# Substitutions in a minibinder against YoaO

The target was the uncharacterized protein YoaO from Bacillus subtilis.

Target sequence: KYEGSGKSGLWMSNLEKSDKTSIGPNYFLNLYWQGSKKEEKWTVVERITLYVDGEKYQDDNVDEYDLSEYTGDEMPGGGRMEDHISTFDYMPEDEVIGHDVLVKVEWRTGQKKQTEAIKLHKKPWYKK

Starting binder: MSDEERVFEVFSSGTRARFDRALARARRSGDRERYAEVLGKYEEFLVEQRAFARRYVARQRAAQ

Folding the sequences together gives this model.
Amino acid sequence: KYEGSGKSGLWMSNLEKSDKTSIGPNYFLNLYWQGSKKEEKWTVVERITLYVDGEKYQDDNVDEYDLSEYTGDEMPGGGRMEDHISTFDYMPEDEVIGHDVLVKVEWRTGQKKQTEAIKLHKKPWYKK
Amino acid sequence: MSDEERVFEVFSSGTRARFDRALARARRSGDRERYAEVLGKYEEFLVEQRAFARRYVARQRAAQ
Repeated sequence: KYEGSGKSGLWMSNLEKSDKTSIGPNYFLNLYWQGSKKEEKWTVVERITLYVDGEKYQDDNVDEYDLSEYTGDEMPGGGRMEDHISTFDYMPEDEVIGHDVLVKVEWRTGQKKQTEAIKLHKKPWYKK
Repeated sequence: MSDEERVFEVFSSGTRARFDRALARARRSGDRERYAEVLGKYEEFLVEQRAFARRYVARQRAAQ
């Protein structure tokens, strides 16, 4: 199980195994805001980049993620907002598991732009 | 449908939807420069994803 937190304490991320395995085992990335709910409302993720063994592997720079849309709140028409970002919904197991995985997040809160790298580590089976 | 087409469709569908939405947003805003930028990225992604699908299927067959 690959997971990690940024040194700022503002982000946590993990790799999750997809249940869509018709063409083989694969993973996707989850990214969780860990800061205050007040700041979350003003936070926008501009880019997420994944590195495997020191090389750029995937780059989500399609559009921004406005965290005000990822609160888990119930929606007026039914259903619920997502409570975290998911991206890179296609990563074959043999290309990421057993490798060094690093997630770079570029974001802004209000007008303050910030960047952080999160190293994902495989946890031993007896530790959480 | 070939294995390559299936791999491409399954694994690219989410990102294609995001590109489609970004193009629609740029079109609604009238931001022609942003639209062209997104379209260029989209075309590059599709090329890379089809190449990936070919490699993935080749590896799966070799592993069997």

Every structure and effect reported here came from computational prediction, not measurement.

Variant 1. Binder Phe52 to His and Arg59 to Lys had a favorable predicted effect on binding. On helix 2, Phe52 had rested against target Pro92, whereas His52 met target Tyr57 and hydrogen-bonded to Glu95, suggesting that a polar side chain suited this spot. Lys59 kept the salt bridges to target Asp94 and Glu95. This variant became the reference, the design to build on and beat.

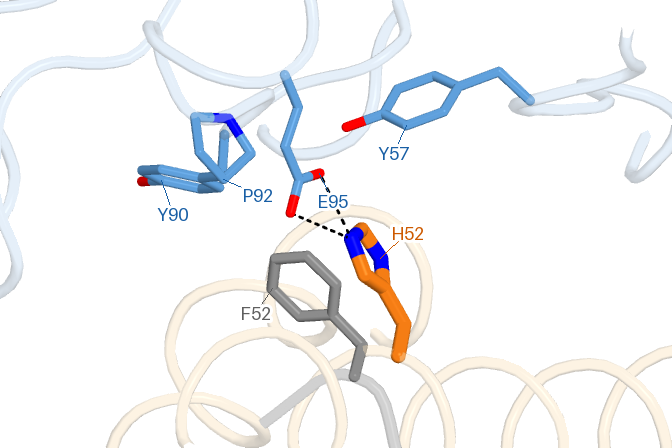
Phe52 to His near target Tyr57, Tyr90, Pro92 and Glu95, with the old side chain gray, the new one orange and target residues blue. Each close-up shows one of several predicted models, with close polar atoms joined by dashes; only those that persist from model to model count as bonds in the text.

Variant 2. With Gln49 to Glu, His52 to Pro and Lys59 to Arg in place, the binder was predicted to underperform the reference. Position 49 had no stable contact either way. The binder shifted, position 52 lost target Tyr57 and Glu95, and position 59 lost its salt bridges. Proline may have distorted helix 2.

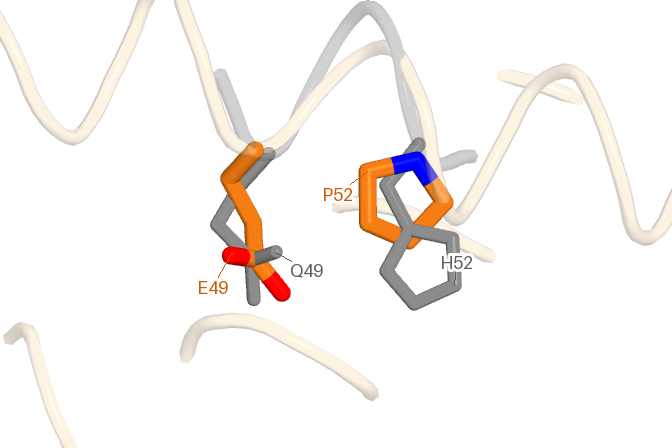
His52 to Pro and Gln49 to Glu, with the old binder overlaid on the new pose and no target residue close enough to draw.

Variant 3. After Arg21 to Trp and Arg34 to Asn, predicted affinity stayed about level with the reference. Trp21 only grazed target Asp63, and Asn34 gave up arginine's bonds to Asp63 and the target Val62 backbone. New hydrogen bonds from binder Gly14 and Thr15 to target Asp89 may have compensated. Neither substitution was kept.

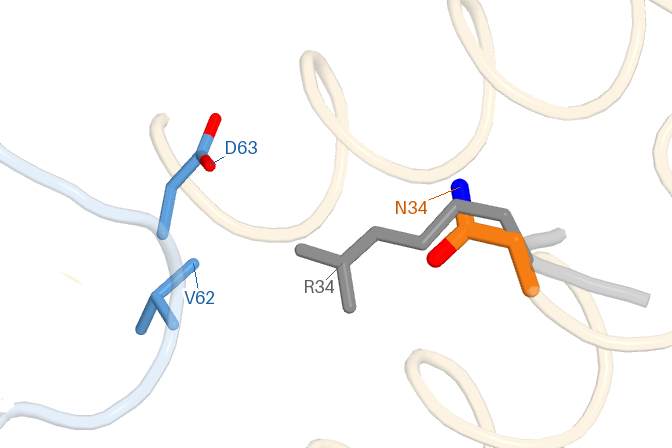
Arg34 to Asn beside target Val62 and Asp63.

Variant 4. Arg18 to Thr and Tyr56 to Leu were strongly unfavorable for predicted binding. Arg18 had paired with target Asp60 and contacted Val62 and Tyr65, while Tyr56 had lain against target Pro92. The variant could not be placed reliably. Threonine lacks arginine's reach and charge, a plausible cause, although the lost aromatic ring could also have mattered.

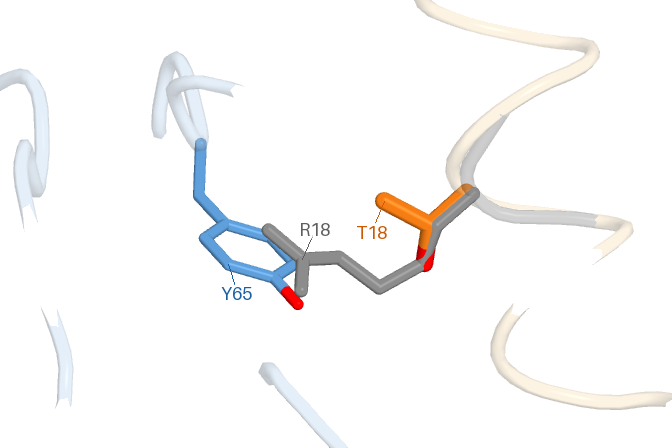
Arg18 to Thr near target Tyr65, with the old binder overlaid on the new pose.

Variant 5. Carrying Ser13 to Pro and His52 to Arg, the binder was expected to bind less well than the reference. Pro13 settled against target Pro76 and Tyr90. Arg52 exchanged the hydrogen bond to target Glu95 for bonds to Tyr57, Gln58 and the Tyr90 backbone. Proline strain in helix 1, or the loss of binder Val7 and Val10 contacts, may have outweighed these gains.

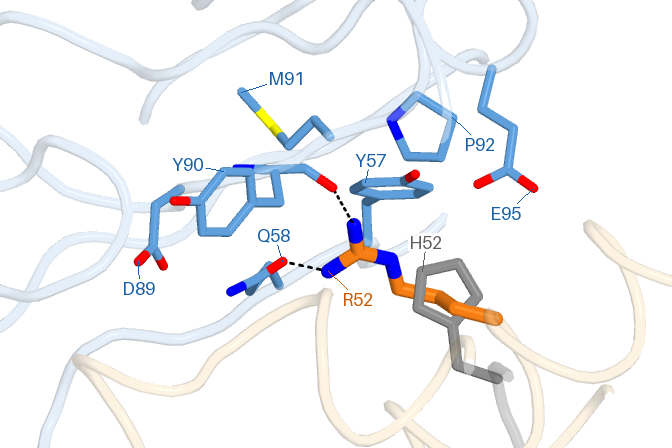
His52 to Arg among target Tyr57, Gln58, Tyr90 and Glu95.

Variant 6. Asp3 to Glu and Lys59 to Arg improved predicted affinity over the reference, and both were carried forward. Position 3 made no lasting contact in either form. Arg59 kept the salt bridges to target Asp94 and Glu95 and also lay against Glu95. Its broad guanidinium group may have fitted this acidic pair better, though variant 1 had improved while carrying the reverse substitution.

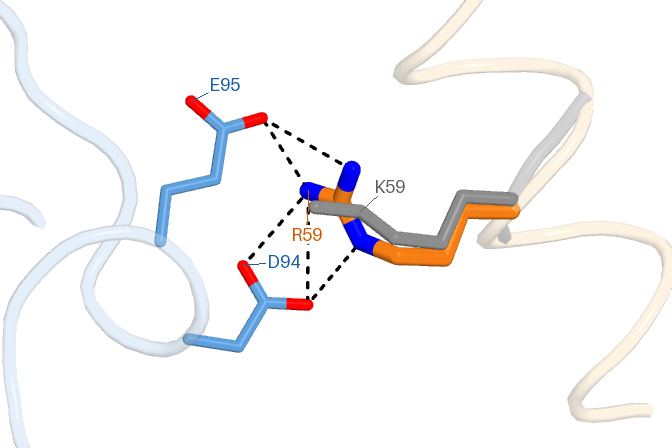
Lys59 to Arg beside target Asp94 and Glu95.

Variant 7. The computed effect of Phe11 to Leu, Leu46 to Glu and His52 to Lys was favorable, and all three entered the reference. Leu11 kept target Pro92 but released Ile23 and Tyr90. Lys52 left target Glu95 to lie along Tyr57 and hydrogen-bond to its backbone, while position 46 stayed out of contact. Binder Val10 gained target Thr21, and the binder backbone at Gly14 and Thr15 bonded to target Asp89, suggesting a better-seated helix 1.

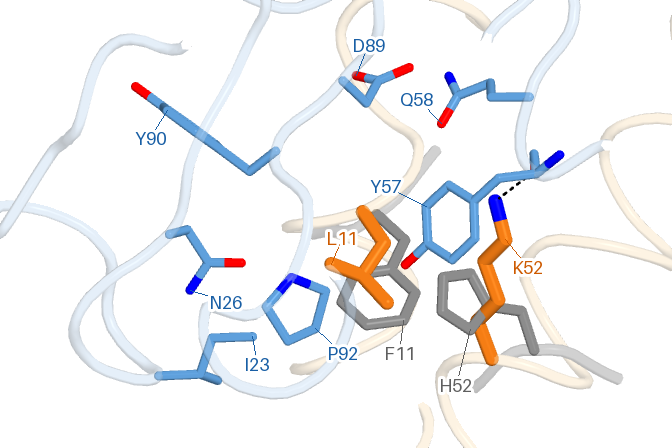
Phe11 to Leu and His52 to Lys near target Ile23, Tyr57, Tyr90 and Pro92.

Variant 8. With Lys52 to Arg and Tyr56 to Phe, the binder was predicted to fall short of the reference. Arg52 gained a salt bridge to target Glu95 and still bonded to Tyr57, but no longer through that residue's backbone. Phe56 stayed against target Ile23 and Pro92 but had no hydroxyl to offer the Ile23 backbone. These backbone bonds may have been worth more than the added charge pair.

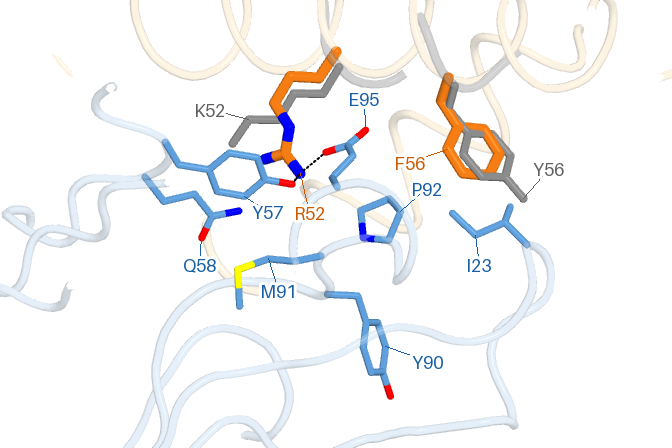
Lys52 to Arg and Tyr56 to Phe near target Ile23, Tyr57, Pro92 and Glu95.

Variant 9. Following Val7 to Met and Ser12 to Tyr, modelled affinity fell far below the reference. Met7 touched target Ile23 as valine had, while Tyr12 lost serine's faint contact with target Asp89. The binder moved, and its Val10 left target Thr21, Ile23 and Tyr90. The added bulk probably unseated helix 1.

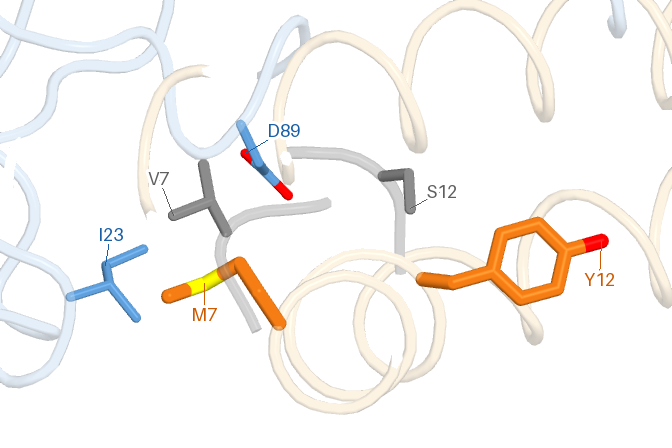
Val7 to Met and Ser12 to Tyr near target Ile23 and Asp89.

Variant 10. Leu11 to Asn and Thr15 to His were roughly neutral for predicted binding and were not kept. Asn11 held target Pro92 and added hydrogen bonds to Asn26 and the Tyr90 backbone. His15 reached target Gln58 and Asp60, keeping the backbone bond to Asp89 but not threonine's side-chain bond. Losses elsewhere, including the bridge from binder Arg55 to target Glu95, may have cancelled the gains.

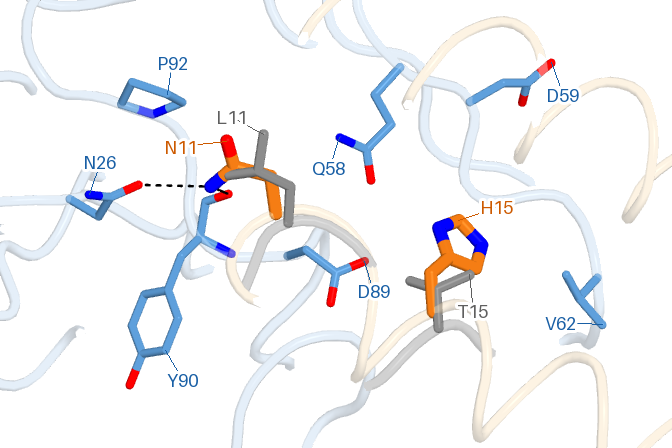
Thr15 to His and Leu11 to Asn near target Asn26, Gln58, Asp89 and Tyr90.

Variant 11. With Ser12 to His, Gly14 to Trp and Arg55 to Tyr in place, the binder was predicted to trail the reference by a wide margin. His12 found no stable partner, and Tyr55 lost the salt bridge to target Glu95. Trp14 spread over target Thr87, Phe88 and Asp89, but glycine's backbone bond to Asp89 disappeared and the binder shifted. A large ring here probably blocked the helix's close approach.

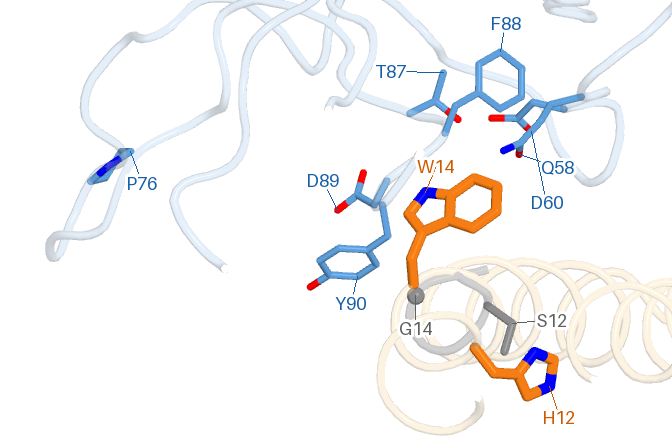
Gly14 to Trp and Ser12 to His near target Thr87, Phe88 and Asp89.

Variant 12. Arg21 to Ile, Arg25 to Tyr and Phe45 to Tyr diminished predicted affinity versus the reference. The two arginines had formed salt bridges with target Glu74 and Asp63 respectively, and their uncharged replacements made no lasting contact. Tyr45 added a hydrogen bond to target Asp89, apparently too little to compensate, while binder Gly14 lost its own bond to that residue.

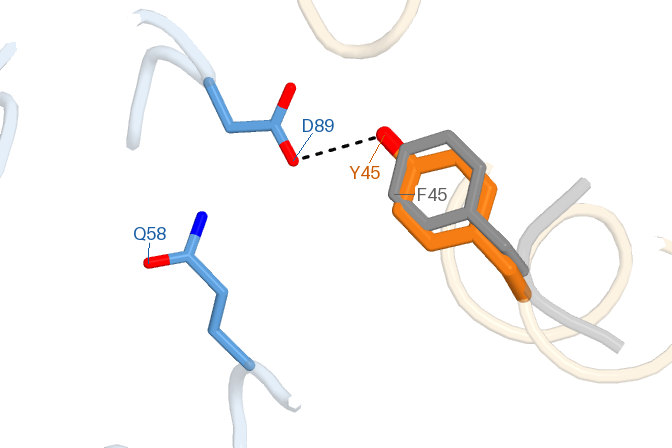
Phe45 to Tyr beside target Gln58 and Asp89.

Variant 13. The modelled effect of Arg21 to Ala, Gln49 to Leu and Arg59 to His was strongly unfavorable, and no dependable pose emerged. Gln49 had only brushed target Gln58, so the likelier cause was removal of the positive charges facing target Glu74, Asp94 and Glu95. Histidine is shorter than arginine and mostly neutral.

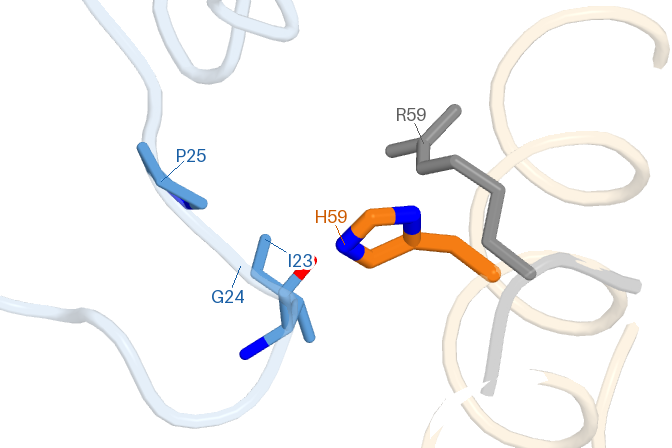
Arg59 to His near target Ile23, Gly24 and Pro25, with the old binder overlaid on the new pose.

Variant 14. Bearing Leu11 to Phe, Ser13 to Ala and Lys52 to Phe, the binder was expected to bind far less well than the reference. Phe11 regained target Ile23 and Tyr90, but binder Val7 and Val10 lost their hold on Ile23. Ala13 gave up only a marginal contact with target Asp89. Phe52 turned to target Pro92, abandoning the Tyr57 backbone bond, which may have been the costly change.

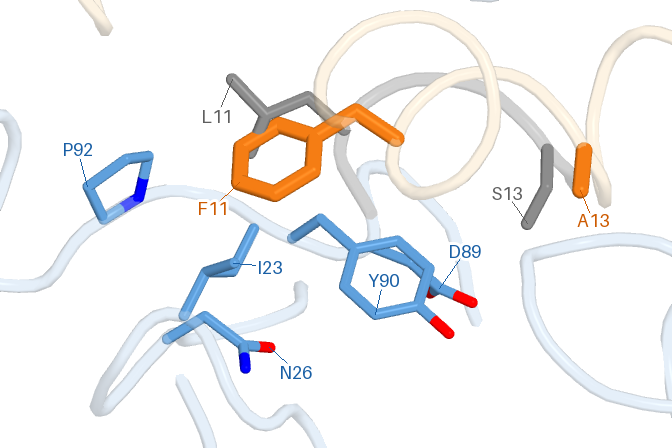
Leu11 to Phe and Ser13 to Ala near target Ile23, Asp89, Tyr90 and Pro92.

Variant 15. With Leu11 to Phe, Arg25 to Lys and Gln60 to Arg, predicted affinity was about unchanged, and the reference stood. Phe11 touched target Ile23 as well as Pro92, Lys25 preserved the salt bridge to target Asp63, and position 60 remained unengaged. This suggested that Phe11 alone did not explain the drop in variant 14.

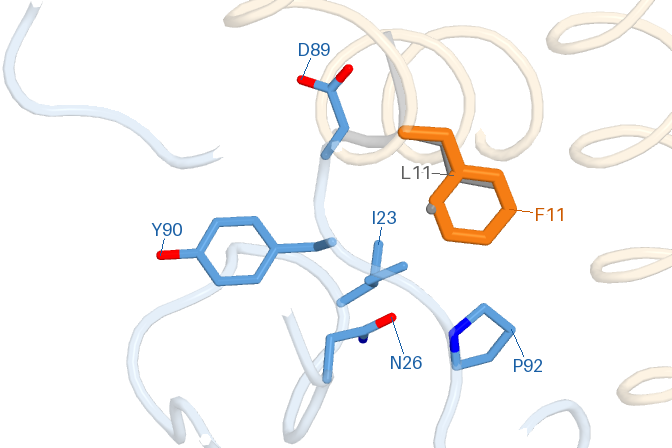
Leu11 to Phe near target Ile23, Tyr90 and Pro92.

Variant 16. Ser12 to Asn and Lys52 to Leu were strongly unfavorable for computed binding. The pose was too uncertain for contacts to explain why. Leucine cannot supply lysine's hydrogen bond to the target Tyr57 backbone, and asparagine may have fitted poorly where serine had skimmed target Asp89.

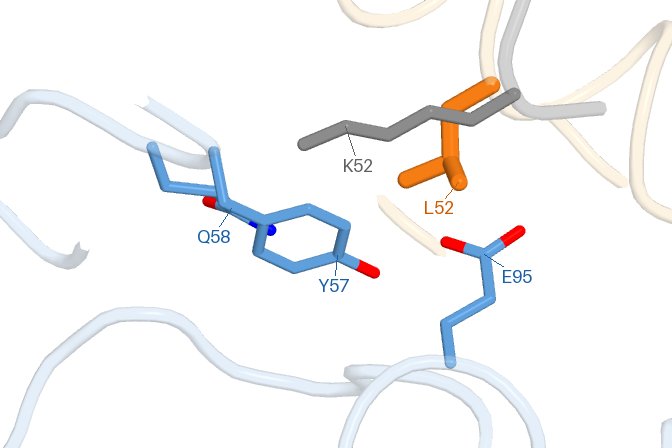
Lys52 to Leu near target Tyr57, Gln58 and Glu95.

The best design was variant 7, which differed from the start by Asp3 to Glu, Phe11 to Leu, Leu46 to Glu and Phe52 to Lys. It was predicted to bind far better than the starting binder, with moderate confidence in the modelled interface.

Final binder: MSEEERVFEVLSSGTRARFDRALARARRSGDRERYAEVLGKYEEFEVEQRAKARRYVARQRAAQ

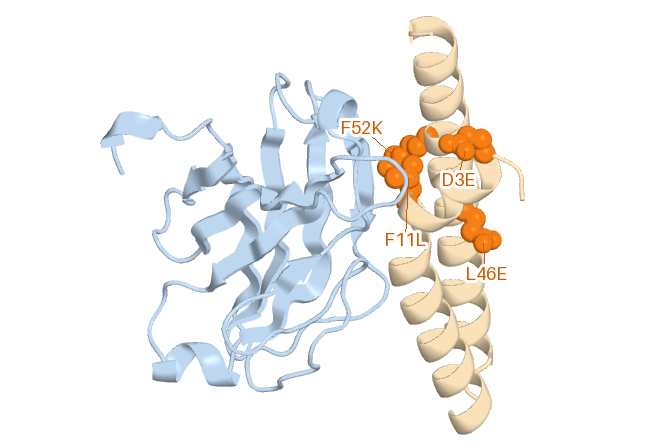
The final complex, with the target pale blue, the binder pale orange and side chains that differ from the start as orange spheres.

Overall, the predictions favored positive side chains facing the target's acidic residues: binder Arg18 at Asp60, Arg21 at Glu74, Arg25 (or Lys) and Arg34 at Asp63, Arg55 at Glu95, and Arg59 at Asp94 and Glu95. Of these, Arg21 and Arg34 were once replaced together without clear cost. Helix 1 fared best with compact valines at 7 and 10 against target Ile23, a small Ser12, and Gly14 and Thr15 bringing the backbone up to target Asp89. Position 11, over target Pro92, tolerated Leu, Asn or Phe in some combinations. On helix 2, the predictions preferred Lys52 and Tyr56, which combined packing with hydrogen bonds to the target backbone at Tyr57 and Ile23. They disfavored helical prolines, extra bulk at binder positions 7, 12 and 14, nonpolar residues or arginine at 52, and loss of charge at 18 or 59. Every variant combined substitutions, so these single-position preferences remained inferences.